# Minibinder variants against a Bacillota phosphoglycerate mutase family protein

The target is a phosphoglycerate mutase family protein from Bacillota.

Target sequence: MKVYLIRHSEPDYSQVRAAGYAGFGVDLAGLTPHDVQISQECAKNAIFREVQVLVSSPYTRALQTAAEIVRRNNIPLHVELGLHEWRPDKTGICQHTRADADAAFKEYHDHHGLHASDDHWDYETSTEVKDRMSAALAKYSRYDCIACVTHGEAMRQFGDWQRIDYCAIKEIEFF

Starting binder: MKFSKEEIEFLRKMRKDSDELIKSLVNGFPSLSGDDLYEIIDKVDSFFDEKYSKFKKENGISSR

The predicted pose of the binder on its target:
Amino acid sequence: MKVYLIRHSEPDYSQVRAAGYAGFGVDLAGLTPHDVQISQECAKNAIFREVQVLVSSPYTRALQTAAEIVRRNNIPLHVELGLHEWRPDKTGICQHTRADADAAFKEYHDHHGLHASDDHWDYETSTEVKDRMSAALAKYSRYDCIACVTHGEAMRQFGDWQRIDYCAIKEIEFF
Amino acid sequence: MKFSKEEIEFLRKMRKDSDELIKSLVNGFPSLSGDDLYEIIDKVDSFFDEKYSKFKKENGISSR
């Protein structure tokens, strides 16, 4: 199966930060007006002529990017929970601030996506992200070509890309 | 700044409920237009935003 992995467009965190939101509340953030335009340009890509279904992460920034794609293209839309971003605390108990999330990412990165015996954070491992992403993609194996609106670290499990810009489209083969 | 165990458990439940509701609404209507999808997102997000704001107020939580 051919899969186009698409990173969501840029979210505007200003309102959720002003409200003092954490965790799930930060993920309520929608796109900037500028990044709605970037999503509309993404929707013009010729790949969408061959895409049989669009699958989105449940996060608002991914759903709004997907909305611009389906607005221009007559493609069925599905949501798969397994397409969510890497989690800095998979239990949800220890995630307190943006600084905590940054510290968890540094630990994850320093350990190459694995845990060490002295880890402070219960972040998702690279294998855990890849496994849930792969389980989500496998549900669509009857199709020849799909596109997925997902997140930067989730996409990195499927290729060695140095840079994944907002609305970047990365092609993979999924067996 | 730390979040109480009660706030963390509330946020975990909100994420589960919001994610499942969005999936059910979208996957139940695969022919949704982009405008319909925006309306669904707005309604679901506003509902959970109101719940979170109410929870913070009732528990004396401020982080501004």

All structures and binding effects here are computed predictions, not experimental measurements.

## Step 1: Position 26

Swapping V to Q at binder position 26 has a strongly negative predicted effect. V26 rests against target strand residues L77, H78 and V79, whereas the variant has no reliable placement. A longer, polar side chain probably suits this largely nonpolar patch poorly. The starting design remains the template.

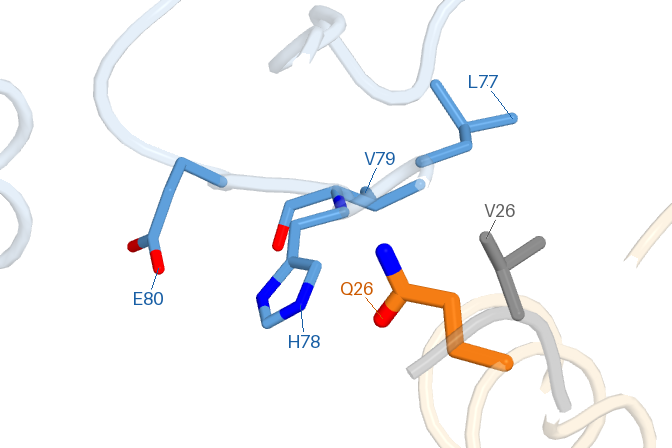
V to Q at position 26, overlaid on the template pose near target L77, H78 and V79, with the old side chain gray, the new orange and target residues blue. Throughout, dashed lines are the polar contacts of just the one model drawn; a bond that most other predictions lack is treated as absent in the text.

## Step 2: Position 52

With Y to Q at position 52, predicted binding is reduced. Both residues contact target Y21, but an amide may offer less packing surface than a ring. Binder Y38 also loses contact with target R71. The template keeps Y52.

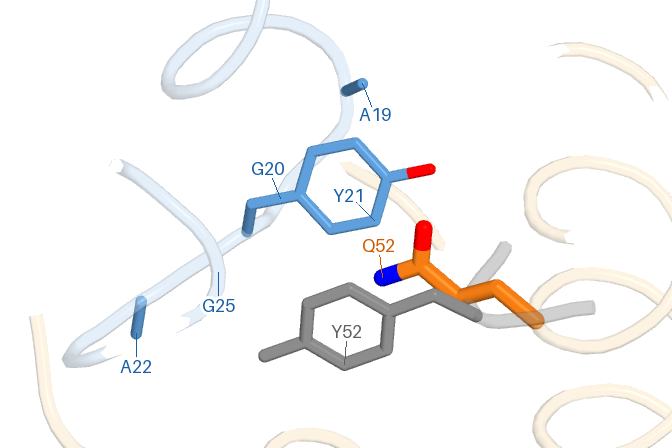
Y to Q at position 52, beside target G20, Y21 and A22.

## Step 3: Position 35

D to I at position 35 is predicted to be very harmful. D35 forms a salt bridge with target R71, which isoleucine cannot supply. That loss may explain why the variant cannot be placed confidently, and D35 stays.

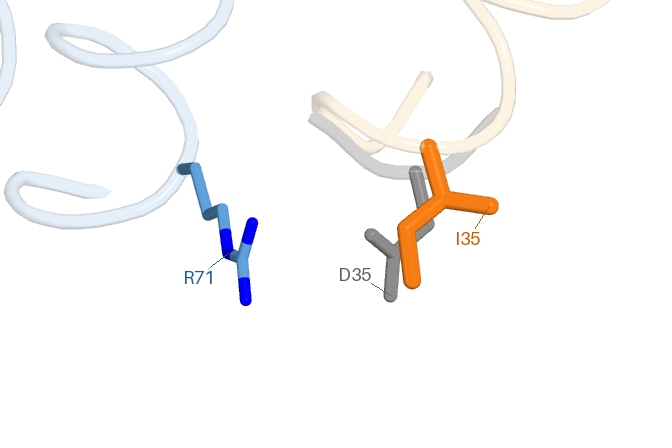
D to I at position 35, with target R71.

## Step 4: Positions 20, 35 and 52

Together, E to D at position 20, D to L at 35 and Y to R at 52 sharply reduce predicted binding. In the template these positions respectively graze target L81, pair with R71 and lie against Y21. The variant's placement is uncertain, and it is discarded. Losing the salt bridge is again a plausible cause, though not isolated here.

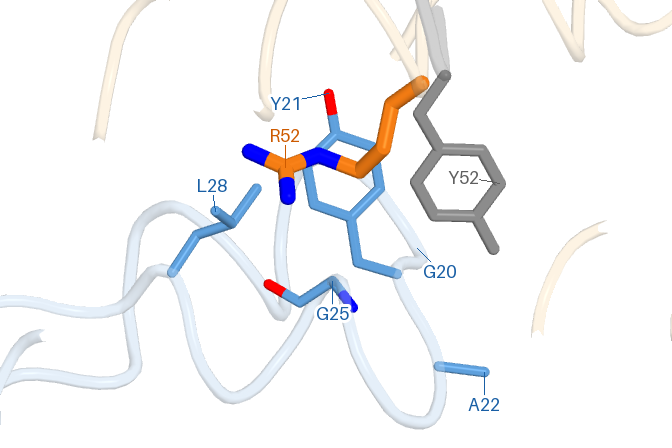
Y to R at position 52, overlaid on the template pose near target Y21 and L28.

## Step 5: Positions 22, 30 and 34

For I to M at position 22, P to Q at 30 and G to D at 34, the predicted effect is strongly negative. Binder I22 contacts target L63 and V79, P30 shares a backbone hydrogen bond with target L77, and G34 skims target A67, V70 and R71. Without a dependable bound model, the cause is unresolved. None is kept.

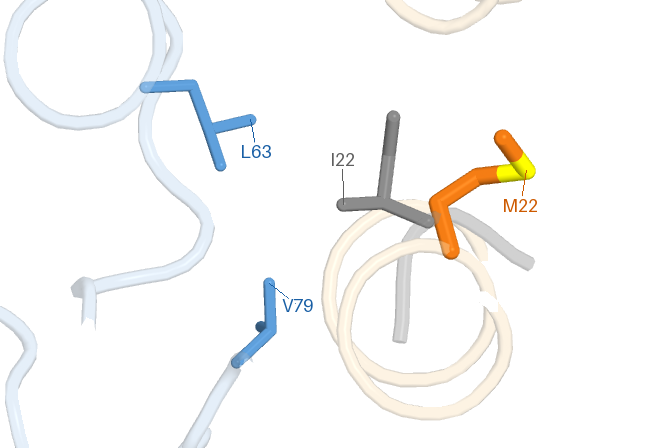
I to M at position 22, overlaid on the template pose beside target L63 and V79.

## Step 6: Position 15

Predicted binding is greatly reduced by R to V at position 15. R15 lies against target F24 and Y59, hydrogen bonds to Y59 and pairs with D27, despite the target's positive R87 nearby. The variant has no convincing placement, probably because valine lacks both the reach and the polar tip. R15 stays.

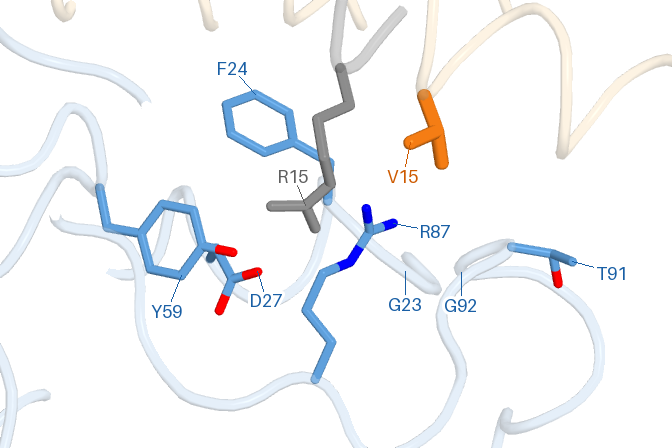
R to V at position 15, among target F24, D27, Y59 and R87.

## Step 7: Position 32

L to Q at position 32 is predicted to be harmful and is not adopted. This loop position only brushes target V70, and glutamine adds a faint touch on target L77. Contacts are both gained and lost elsewhere, leaving no clear explanation.

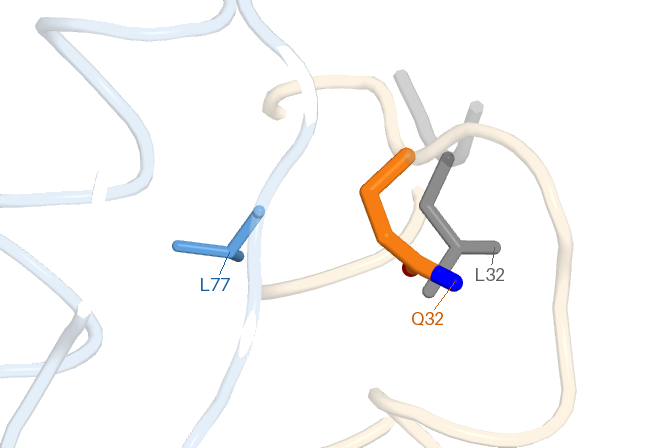
L to Q at position 32, near target L77.

## Step 8: Positions 32, 48 and 56

Combining L to Y at position 32, F to Y at 48 and K to D at 56 greatly reduces predicted binding. Of the original residues, only F48 makes substantial contact, with target F24. An added hydroxyl might fit poorly there, but the variant's pose is unreliable and any of the swaps could contribute. The template stands.

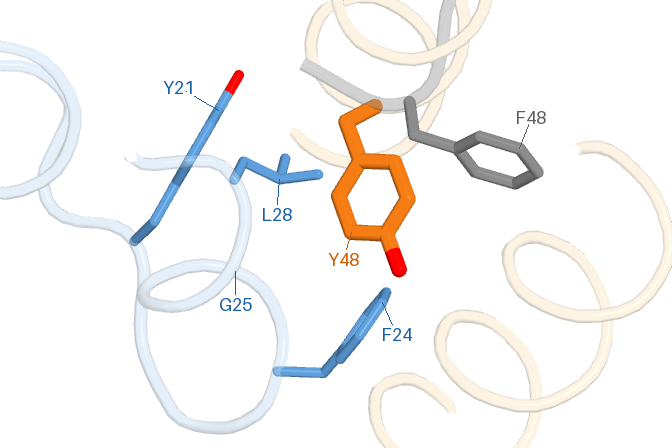
F to Y at position 48, with target Y21, F24, G25 and L28.

## Step 9: Position 11

With L to F at position 11, predicted binding is improved. In the first helix, L11 scarcely reaches target A22 and F24, while F11 settles against target Y21 and A22. The larger ring probably covers this loop better. Nearby, binder M14 moves from target F24 to Y21 and L28, and binder R15 trades its salt bridge to target D27 for a hydrogen bond to that residue's backbone. This variant becomes the template.

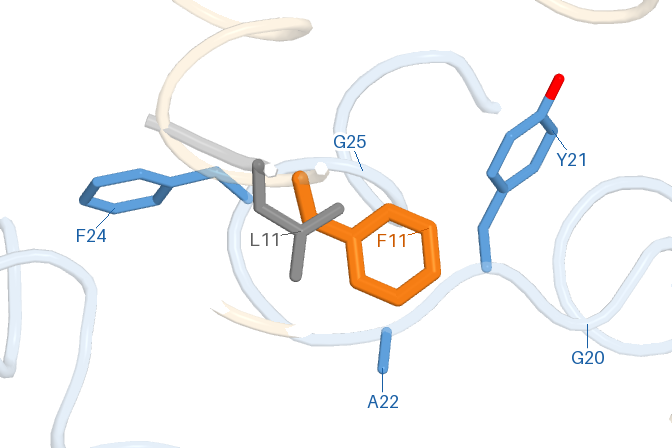
L to F at position 11, beside target Y21, A22 and F24.

## Step 10: Position 34

G to A at position 34 is predicted to be helpful. Light touches become packing against target A67 and R71, although binder I22 loses target V79 and binder Y38 loses target R71. The methyl group may fill a small gap and steady the start of the second helix. A34 joins the template.

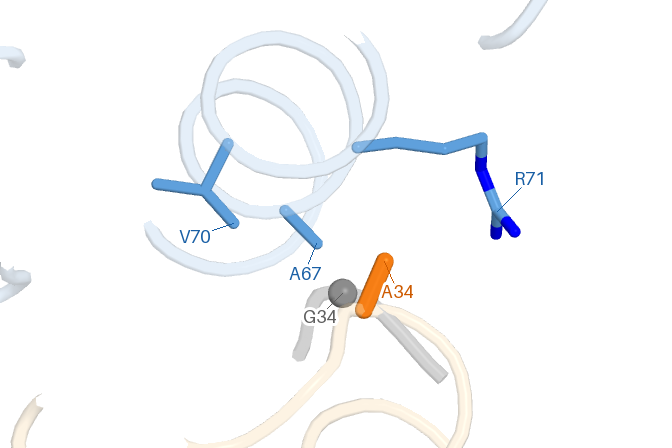
G to A at position 34, facing target A67, V70 and R71.

## Step 11: Position 9

E to D at position 9 leaves predicted binding essentially unchanged. E9 only grazes target I93 and the shorter D9 makes no lasting contact, suggesting a peripheral position. The template retains E9.

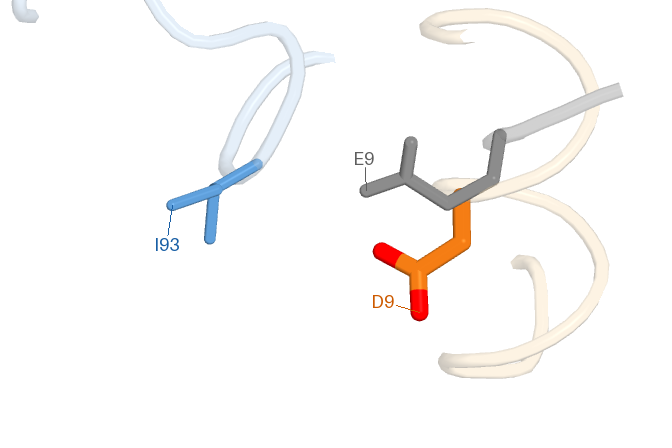
E to D at position 9, near target I93.

## Step 12: Positions 12, 33 and 47

R to K at position 12, S to T at 33 and F to T at 47 together have a strongly positive predicted effect. R12 contacts target F24 and hydrogen bonds to the target T91 backbone, while K12 rests on target I93 instead. Binder F11 shifts from target Y21 to G23 and F24, and binder F3 gains target G23. Positions 33 and 47 make no persistent target contact before or after. Better seating against the target loops is plausible, but no single swap can take the credit. All three enter the template.

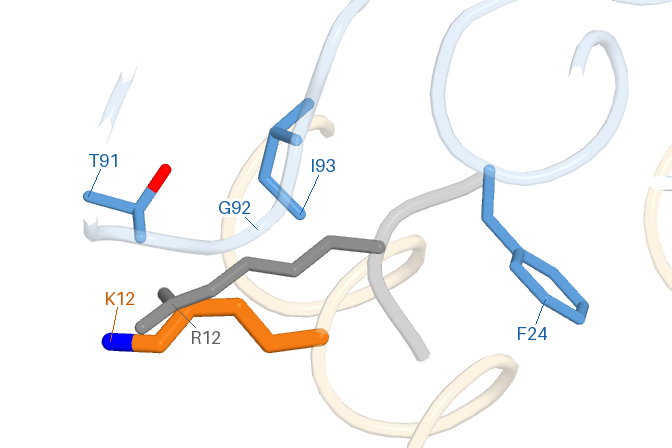
R to K at position 12, with target F24, T91, G92 and I93.

## Step 13: Position 11

Swapping F to V at position 11 reduces predicted binding. F11 spans target A22, G23, F24 and I93, of which valine reaches only F24. Binder D45 also loses its hydrogen bonds to target Y21. As in step 9, the broad ring seems to fit better than a smaller aliphatic group, and F11 stays.

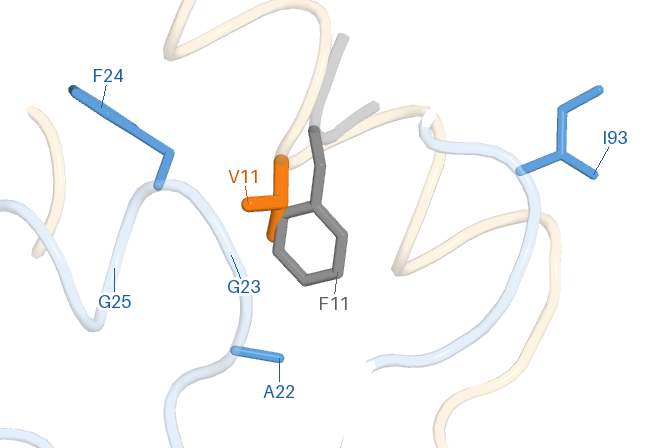
F to V at position 11, among target A22, G23, F24 and I93.

## Step 14: Positions 14, 15 and 27

The set of M to F at position 14, R to Y at 15 and N to M at 27 is predicted to be very harmful. In the template, M14 contacts target F24, R15 again pairs with target D27, and N27 touches target H78 and hydrogen bonds to the V79 backbone. Removing those polar groups may matter, but the variant has no trustworthy pose and the effects cannot be separated. It is dropped.

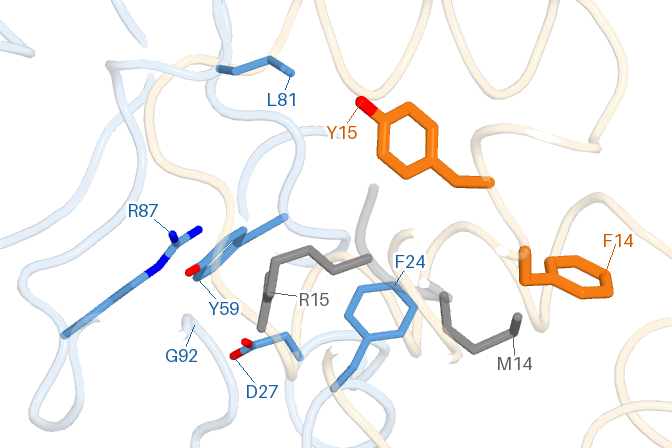
R to Y at position 15 and M to F at 14, overlaid on the template pose near target F24, D27 and Y59.

## Step 15: Positions 11, 14 and 19

After F to S at position 11, M to Y at 14 and D to P at 19, predicted binding is sharply reduced. Binder F11 and M14 share target F24, while D19 meets target P58 and L81. The variant cannot be positioned reliably. Serine removes the ring and proline may disrupt the helix, though neither is tested alone. The template is retained.

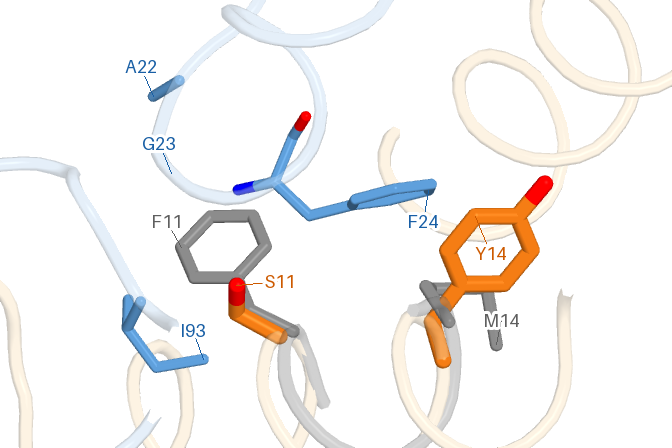
F to S at position 11 and M to Y at 14, overlaid on the template pose near target A22, F24 and I93.

## Step 16: Position 26

On the current template, V to Q at position 26 again has a strongly negative predicted effect. Q26 keeps target H78 and V79 and adds a hydrogen bond to the V79 backbone, but loses L77. Binder D19 also loses target P58. The new bond apparently cannot compensate for valine's nonpolar fit, so V26 stays.

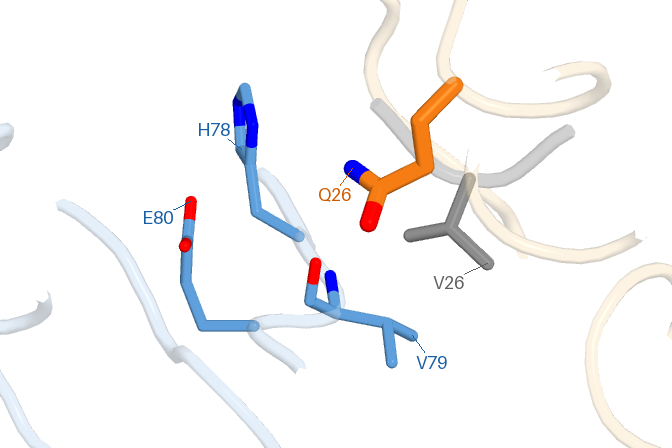
V to Q at position 26, with the template overlaid on the new pose near target H78, V79 and E80.

## The resulting design

The step 12 variant is the best overall, with predicted binding greatly improved over the start. It carries F11, K12, T33, A34 and T47.

Final binder: MKFSKEEIEFFKKMRKDSDELIKSLVNGFPSLTADDLYEIIDKVDSTFDEKYSKFKKENGISSR

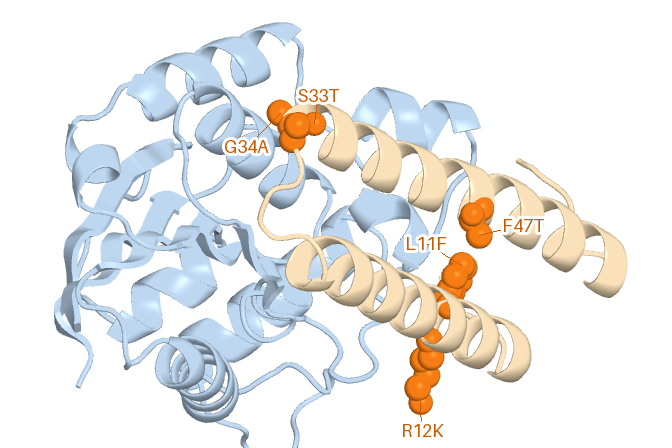
The final complex, with the target pale blue, the binder pale orange and side chains that differ from the start as orange spheres.

## What this target wants

On the binder's first helix, the predictions favor an aromatic F11 over target A22, G23, F24 and I93, a long, positive R15 reaching target D27, and a compact, nonpolar V26 on the target strand from L77 to V79. On the second, they favor a small A34 against target A67 and R71 and an acidic D35 paired with R71. Binder K12, T33 and T47 are supported only as a group.

The modelled interface also uses nonpolar binder I22, L37 and I41 around target L63, binder F48 against target Y21, F24 and L28, and hydrogen bonds from binder N27 and Y38 to target V79 and E68, respectively. None of these is tested alone.

The predictions argue against valine at binder position 11 or 15, a nonpolar residue at 35, and glutamine at 26, even when it adds a hydrogen bond. They also favor keeping binder L32 and Y52 over glutamine, although neither is a main contact in the final complex.